Interviewer: A phenylalanine on a target loop lies against our nanobody's framework and CDR2. The target is a YbgC/YbaW family acyl-CoA thioester hydrolase.

Target sequence: MYNYERQVKYYETDKMGVVHHSNYIRWFEEARVEFMRDNDISYRHMEEEGIQIPVVSVSCKYKSPAKFDDDVIVKTWIKKFNGIIIELAYEVVDKNDGQIRVTGESSHCFVDDKTFKPINLKREREDLYNRFEKAAEE

Starting nanobody: EVQLQESGGGLVQAGGSLRLSCAASGSIDSILSTGWYRQAPGKQREVVAVIIREVATRYVDSVKGRFTISRDNAKNTVYLQMNSLKPEDTAVYYCNVWPLIPDLGEEWGKGTLVTVSS

The predicted pose of the binder on its target:
Amino acid sequence: MYNYERQVKYYETDKMGVVHHSNYIRWFEEARVEFMRDNDISYRHMEEEGIQIPVVSVSCKYKSPAKFDDDVIVKTWIKKFNGIIIELAYEVVDKNDGQIRVTGESSHCFVDDKTFKPINLKREREDLYNRFEKAAEE
Amino acid sequence: EVQLQESGGGLVQAGGSLRLSCAASGSIDSILSTGWYRQAPGKQREVVAVIIREVATRYVDSVKGRFTISRDNAKNTVYLQMNSLKPEDTAVYYCNVWPLIPDLGEEWGKGTLVTVSS
């Protein structure tokens, strides 16, 4: 599990100061990228090696609103990883009282940027596979 | 085991359209990826279009805006609508399926010939 802390920005809110629902998906991405970097997994490096990681699905369940100037924690962890598909889960909580704002999930596939075929990381990129597998244990 | 049957190939004049179909038979629990590849005479097989998990589509640049891949899950069939065909699109078109289970490999169809005359 990885904790990504951020402060709600004014441009992420409506005129009532409530976070627009679309921004939670952006926070998931921020948290996901930081989680991967913390595990020595760079999106840029993967792209340089010819690996694309398309988003297959993203979902959100809204529990309570976050507001401008709130401090939030986006908790991120791997639900499933089989070397071809990775499924992540997210939980956005208020930093001060731990109240749940949003829960979410995303699913991603590893594909070759030239053939668009799925990549089996276990067979074709074992070092990267091992990094993801270790990250899933945390 | 999955078997793939392509259809819809043929001879067409430049600017014309064809719709390729690939019907899958046998037991299919889950499909990660399905799509179309083509091989022109004396060339290597290349990707044309792919659907990942039934929603994420990818196209090679040379066909973007002209070709559309789609899938009918009820019929276990993937389609390639090819519009504005060019002589350079002449090739044998192969259907491909990649199962979700990591230990299973991809399956290929036998191919269907598309010839685009100028």

What surrounds that residue?

Designer: Target Phe116 shares its loop with Lys117 and Pro118, near a nonpolar patch including Ile84 and Val111. All structures and binding effects here are predictions and may be mistaken. Numbering is sequential along each chain, with no antibody scheme.

Interviewer: Is the binder mutant with p.Ser33Trp and p.Tyr59Met an improvement or a regression?

Designer: Neither; predicted binding is on par, so the start remains the working design. In CDR1, tryptophan extends serine's contact with target Pro118 to Phe116 and Lys117, but binder Leu32 loses target Cys109 and Pro118, perhaps offsetting that. Position 59 only grazes target Phe116 either way.

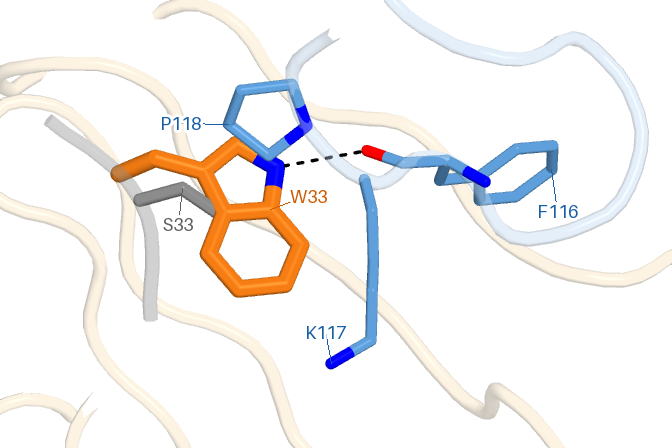
The p.Ser33Trp change, old side chain gray and new orange, with target Phe116, Lys117 and Pro118 in blue. Each close-up shows one of several predicted models, with close polar atoms joined by dashes; some don't hold up in repeat predictions, and the text doesn't count them.

Interviewer: Do p.Leu32Phe and p.Val50Pro leave binding intact?

Designer: No, they impair predicted binding. Binder Leu32 lies against target Ile84, Ile85, Cys109 and Pro118, and binder Val50 against target Phe116. The mutant cannot be placed reliably, so crowding by phenylalanine or strand distortion by proline is only a guess.

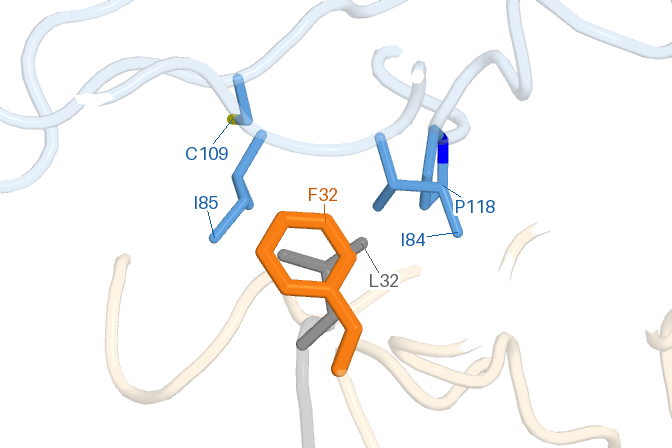
The p.Leu32Phe change with target Ile84, Ile85, Cys109 and Pro118.

Interviewer: Say we introduce p.Tyr59Leu and p.Pro102Asp. Gain, loss, or no real change?

Designer: No real change is predicted, so neither is adopted. Position 59 stays marginal. In CDR3, aspartate gives up proline's packing against target Asn82 and Ile84 and its backbone hydrogen bond to Asn120, at no apparent net cost.

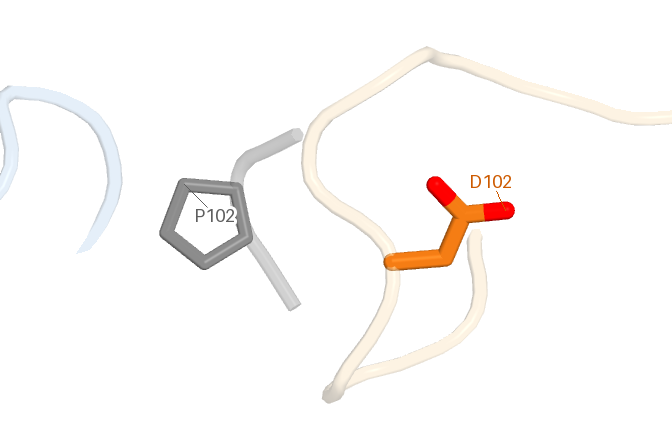
The p.Pro102Asp change, with the old binder laid onto the new pose.

Interviewer: Would you keep or drop p.Glu54Gly with p.Gly105Trp?

Designer: Keep both; modelled binding improves. Neither original residue has a steady contact. Now CDR3's Trp105 rests against target Arg123, a good partner for an aromatic ring. In CDR2, Gly54 brushes target Val55 and Val56, while the binder's own Val55 gains target Pro54. Either change could be responsible.

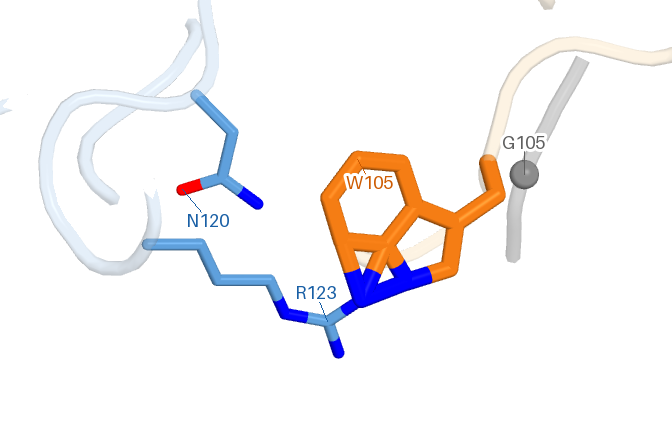
The p.Gly105Trp change with target Asn120 and Arg123.

Interviewer: Are p.Val55Ile and p.Arg58Met an improvement or a regression over that working design?

Designer: A predicted improvement, and both carry forward. CDR2's Arg58 hydrogen-bonds to target Gln52 and leans on Phe116. Methionine loses the bond but covers both Val111 and Phe116, plausibly suiting that greasy surface. Binder Ile55 trades target Pro54 for a faint touch on Val56, and I cannot separate the two effects.

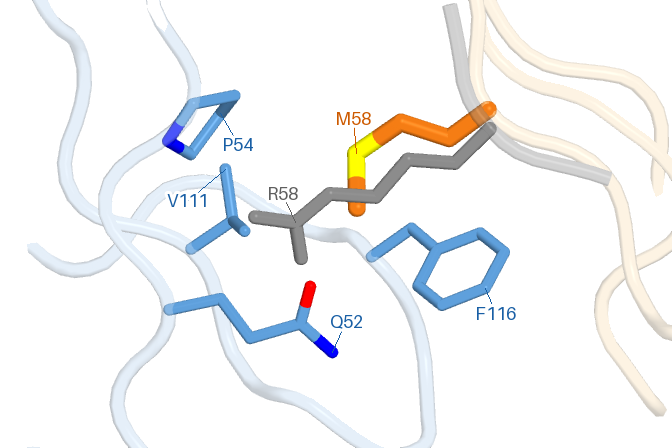
The p.Arg58Met change with target Gln52, Pro54, Val111 and Phe116, the old binder overlaid on the new pose.

Interviewer: Does binding survive p.Ser33Arg with p.Leu104Glu?

Designer: Poorly; predicted binding falls sharply. Beforehand, binder Ser33 only skims target Pro118, and binder Leu104 target Arg123. No trustworthy pose emerges afterward, though an arginine near target Lys117 might be repelled.

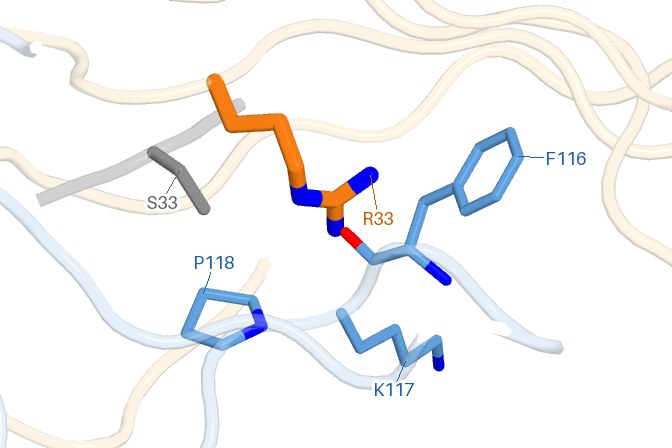
The p.Ser33Arg change with target Phe116, Lys117 and Pro118.

Interviewer: Suppose we make p.Ser33Phe and p.Ile101Val. Gain, loss, or neither?

Designer: Neither, by prediction, so the working design stands. Like tryptophan, phenylalanine spreads over target Phe116, Lys117 and Pro118, while binder Leu32 loses target Cys109. Binder Val101 hardly reaches target Ile84. More contact need not mean a better design.

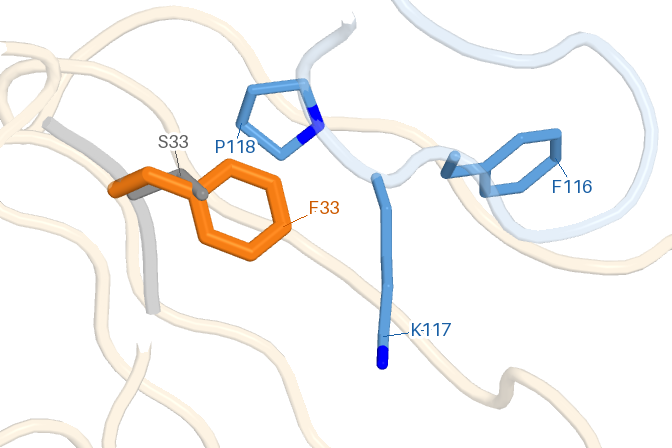
The p.Ser33Phe change with target Phe116, Lys117 and Pro118.

Interviewer: Would you keep or drop p.Pro102Asp alone?

Designer: Keep it; computed binding improves. Proline's packing on target Asn82 and Ile84 disappears, as do its backbone bonds to Asn120 and Arg123. Aspartate makes no lasting contact, but binder Asp103 gains a hydrogen bond to target Asn120, and binder Leu100 reaches target Ile84. Perhaps CDR3 settles differently without proline. Its earlier neutral showing came with a second change and a different background, so context seems to matter.

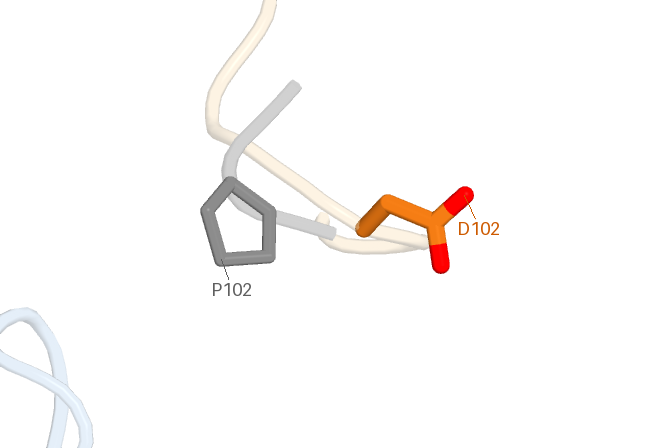
The p.Pro102Asp change, with the old binder superimposed on the new pose.

Interviewer: Is p.Ile52Val with p.Trp98Tyr a step forward or back?

Designer: Back, in predicted binding. Binder Ile52 touches target Pro54 and Cys109, whereas valine holds only Cys109. Tyrosine keeps tryptophan's contacts with target Lys117 and Pro118, but binder Leu100 loses target Ile84. Both smaller side chains may fill the interface less well.

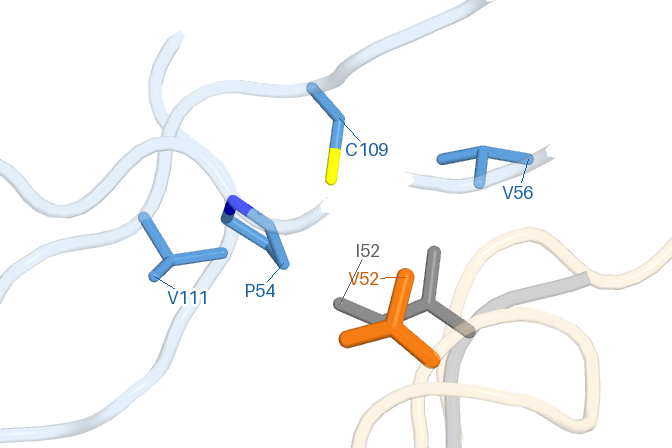
The p.Ile52Val change with target Pro54, Val56, Cys109 and Val111.

Interviewer: Do p.Leu32Lys and p.Asp103Gly preserve binding?

Designer: No, it is expected to weaken. Lysine abandons leucine's nonpolar contacts with target Ile85 and Pro118. Glycine loses aspartate's hydrogen bond to target Asn120 and salt bridge with Arg123. Binder Leu104 also sheds much of its packing, so the damage may spread along CDR3.

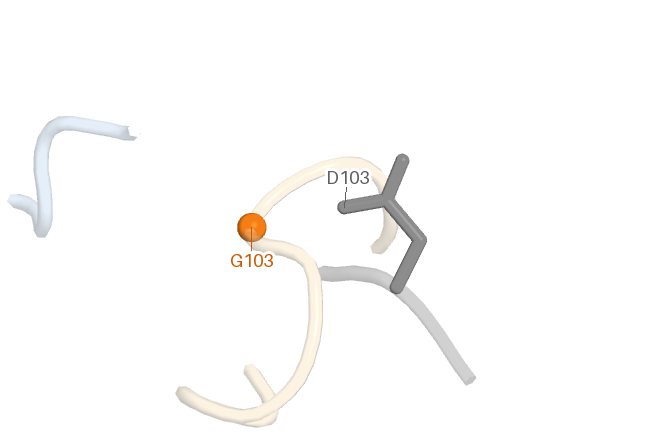
The p.Asp103Gly change, with the old binder laid onto the new pose.

Interviewer: Say we engineer in p.Met58Phe and p.Leu104His. Gain, loss, or no real change?

Designer: A large predicted loss. Phenylalanine retains target Phe116 but loses Val111. In the working design, Leu104 nestles against target Ile84, Pro118, Ile119 and Asn120; the more polar histidine merely brushes Ile84 and Arg123. Binder Asp103 loses its hydrogen bond too. Both changes may contribute.

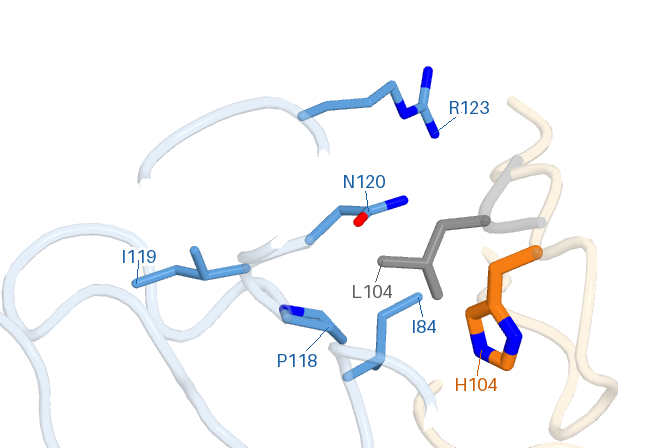
The p.Leu104His change with target Ile84, Pro118, Ile119, Asn120 and Arg123.

Interviewer: Keep or drop p.Leu104Lys with p.Glu106Arg?

Designer: Drop them; modelled binding suffers. Neither new residue engages the target steadily. Leucine's nonpolar packing goes, and reversing the charge of binder Glu106 removes its salt bridge with target Lys117.

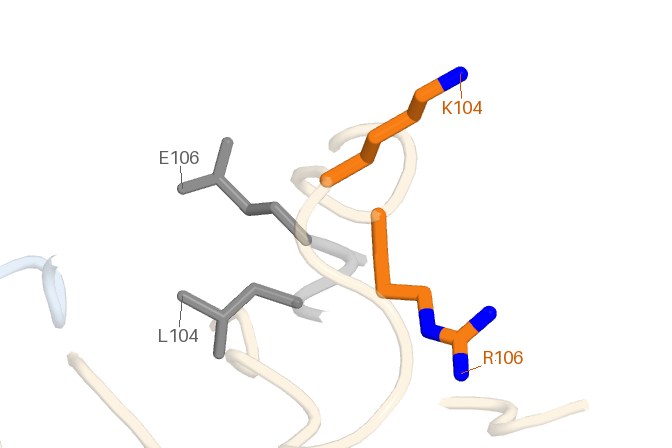
The p.Leu104Lys and p.Glu106Arg changes, with the old binder overlaid on the new pose.

Interviewer: Is p.Ser33Val with p.Pro99Phe an improvement or a regression?

Designer: A predicted improvement, so both join the working design. Valine meets target Pro118 as serine does, perhaps matching its nonpolar ring better. CDR3 position 99 has no stable target contact before or after, and binder Leu32 loses target Ile85 and Pro118. The contacts don't really explain this gain.

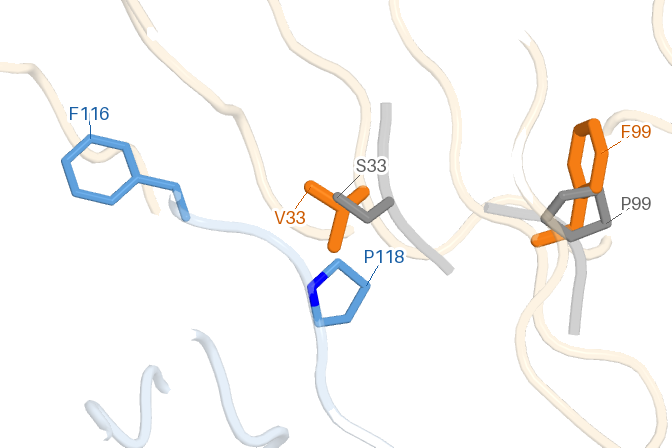
The p.Ser33Val and p.Pro99Phe changes with target Phe116 and Pro118.

Interviewer: Do p.Asp103Gln and p.Leu104Pro leave binding intact?

Designer: No, they severely impair computed binding. Neutral glutamine loses the salt bridge with target Arg123 and the hydrogen bond to Asn120. Of leucine's target partners, proline retains only Ile84, and it may also distort the loop.

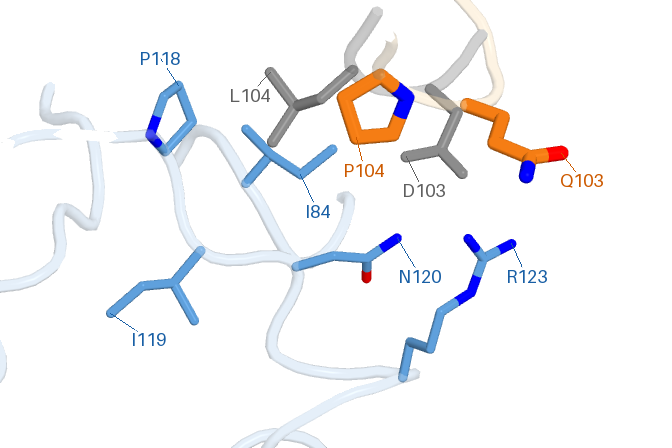
The p.Leu104Pro and p.Asp103Gln changes with target Ile84, Pro118, Ile119, Asn120 and Arg123.

Interviewer: Suppose we add p.Ser30Gly and p.Ile101Gly. Gain, loss, or no real change?

Designer: No real change in predicted binding, so neither is retained. Neither position holds the target, before or after. Binder Tyr37 and Glu106 lose their contacts with target Lys117, suggesting those are dispensable here.

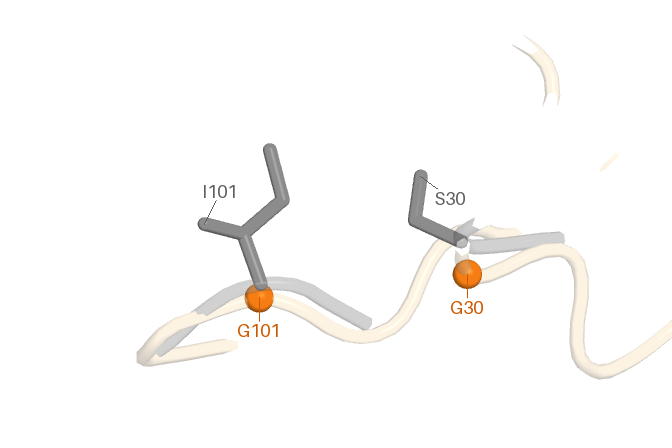
The p.Ser30Gly and p.Ile101Gly changes in close-up.

Interviewer: Which design is best overall?

Designer: The one carrying p.Ser33Val, p.Glu54Gly, p.Val55Ile, p.Arg58Met, p.Pro99Phe, p.Pro102Asp and p.Gly105Trp. It is predicted to bind far better than the start, with a confidently modelled interface.

Its sequence: EVQLQESGGGLVQAGGSLRLSCAASGSIDSILVTGWYRQAPGKQREVVAVIIRGIATMYVDSVKGRFTISRDNAKNTVYLQMNSLKPEDTAVYYCNVWFLIDDLWEEWGKGTLVTVSS

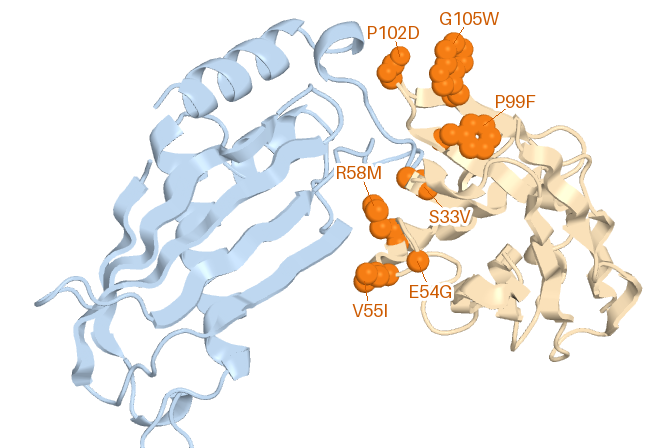
The final complex, target pale blue and binder pale orange, with side chains that differ from the start as orange spheres.

Interviewer: So what does this target want from a binder?

Designer: The predictions favor nonpolar cover for target Phe116, supplied by binder Val47, Val50 and Met58, with binder Tyr37 hydrogen-bonding to the backbone of target Thr115. They favor keeping the bulk of binder Ile52 and Trp98, and valine suits position 33 against target Pro118, where aromatics bring no evident benefit.

In CDR3, they favor aspartate over proline at 102 in the later background, an acid at 103 for target Asn120 and Arg123, and leucine at 104 against target Ile84, Pro118 and Ile119. They disfavor mutants with positive charge at 32 or 33, proline at 50, no acid at 103, or a polar residue or proline at 104. Those warnings all come from paired changes, so the blame on any one position is an inference.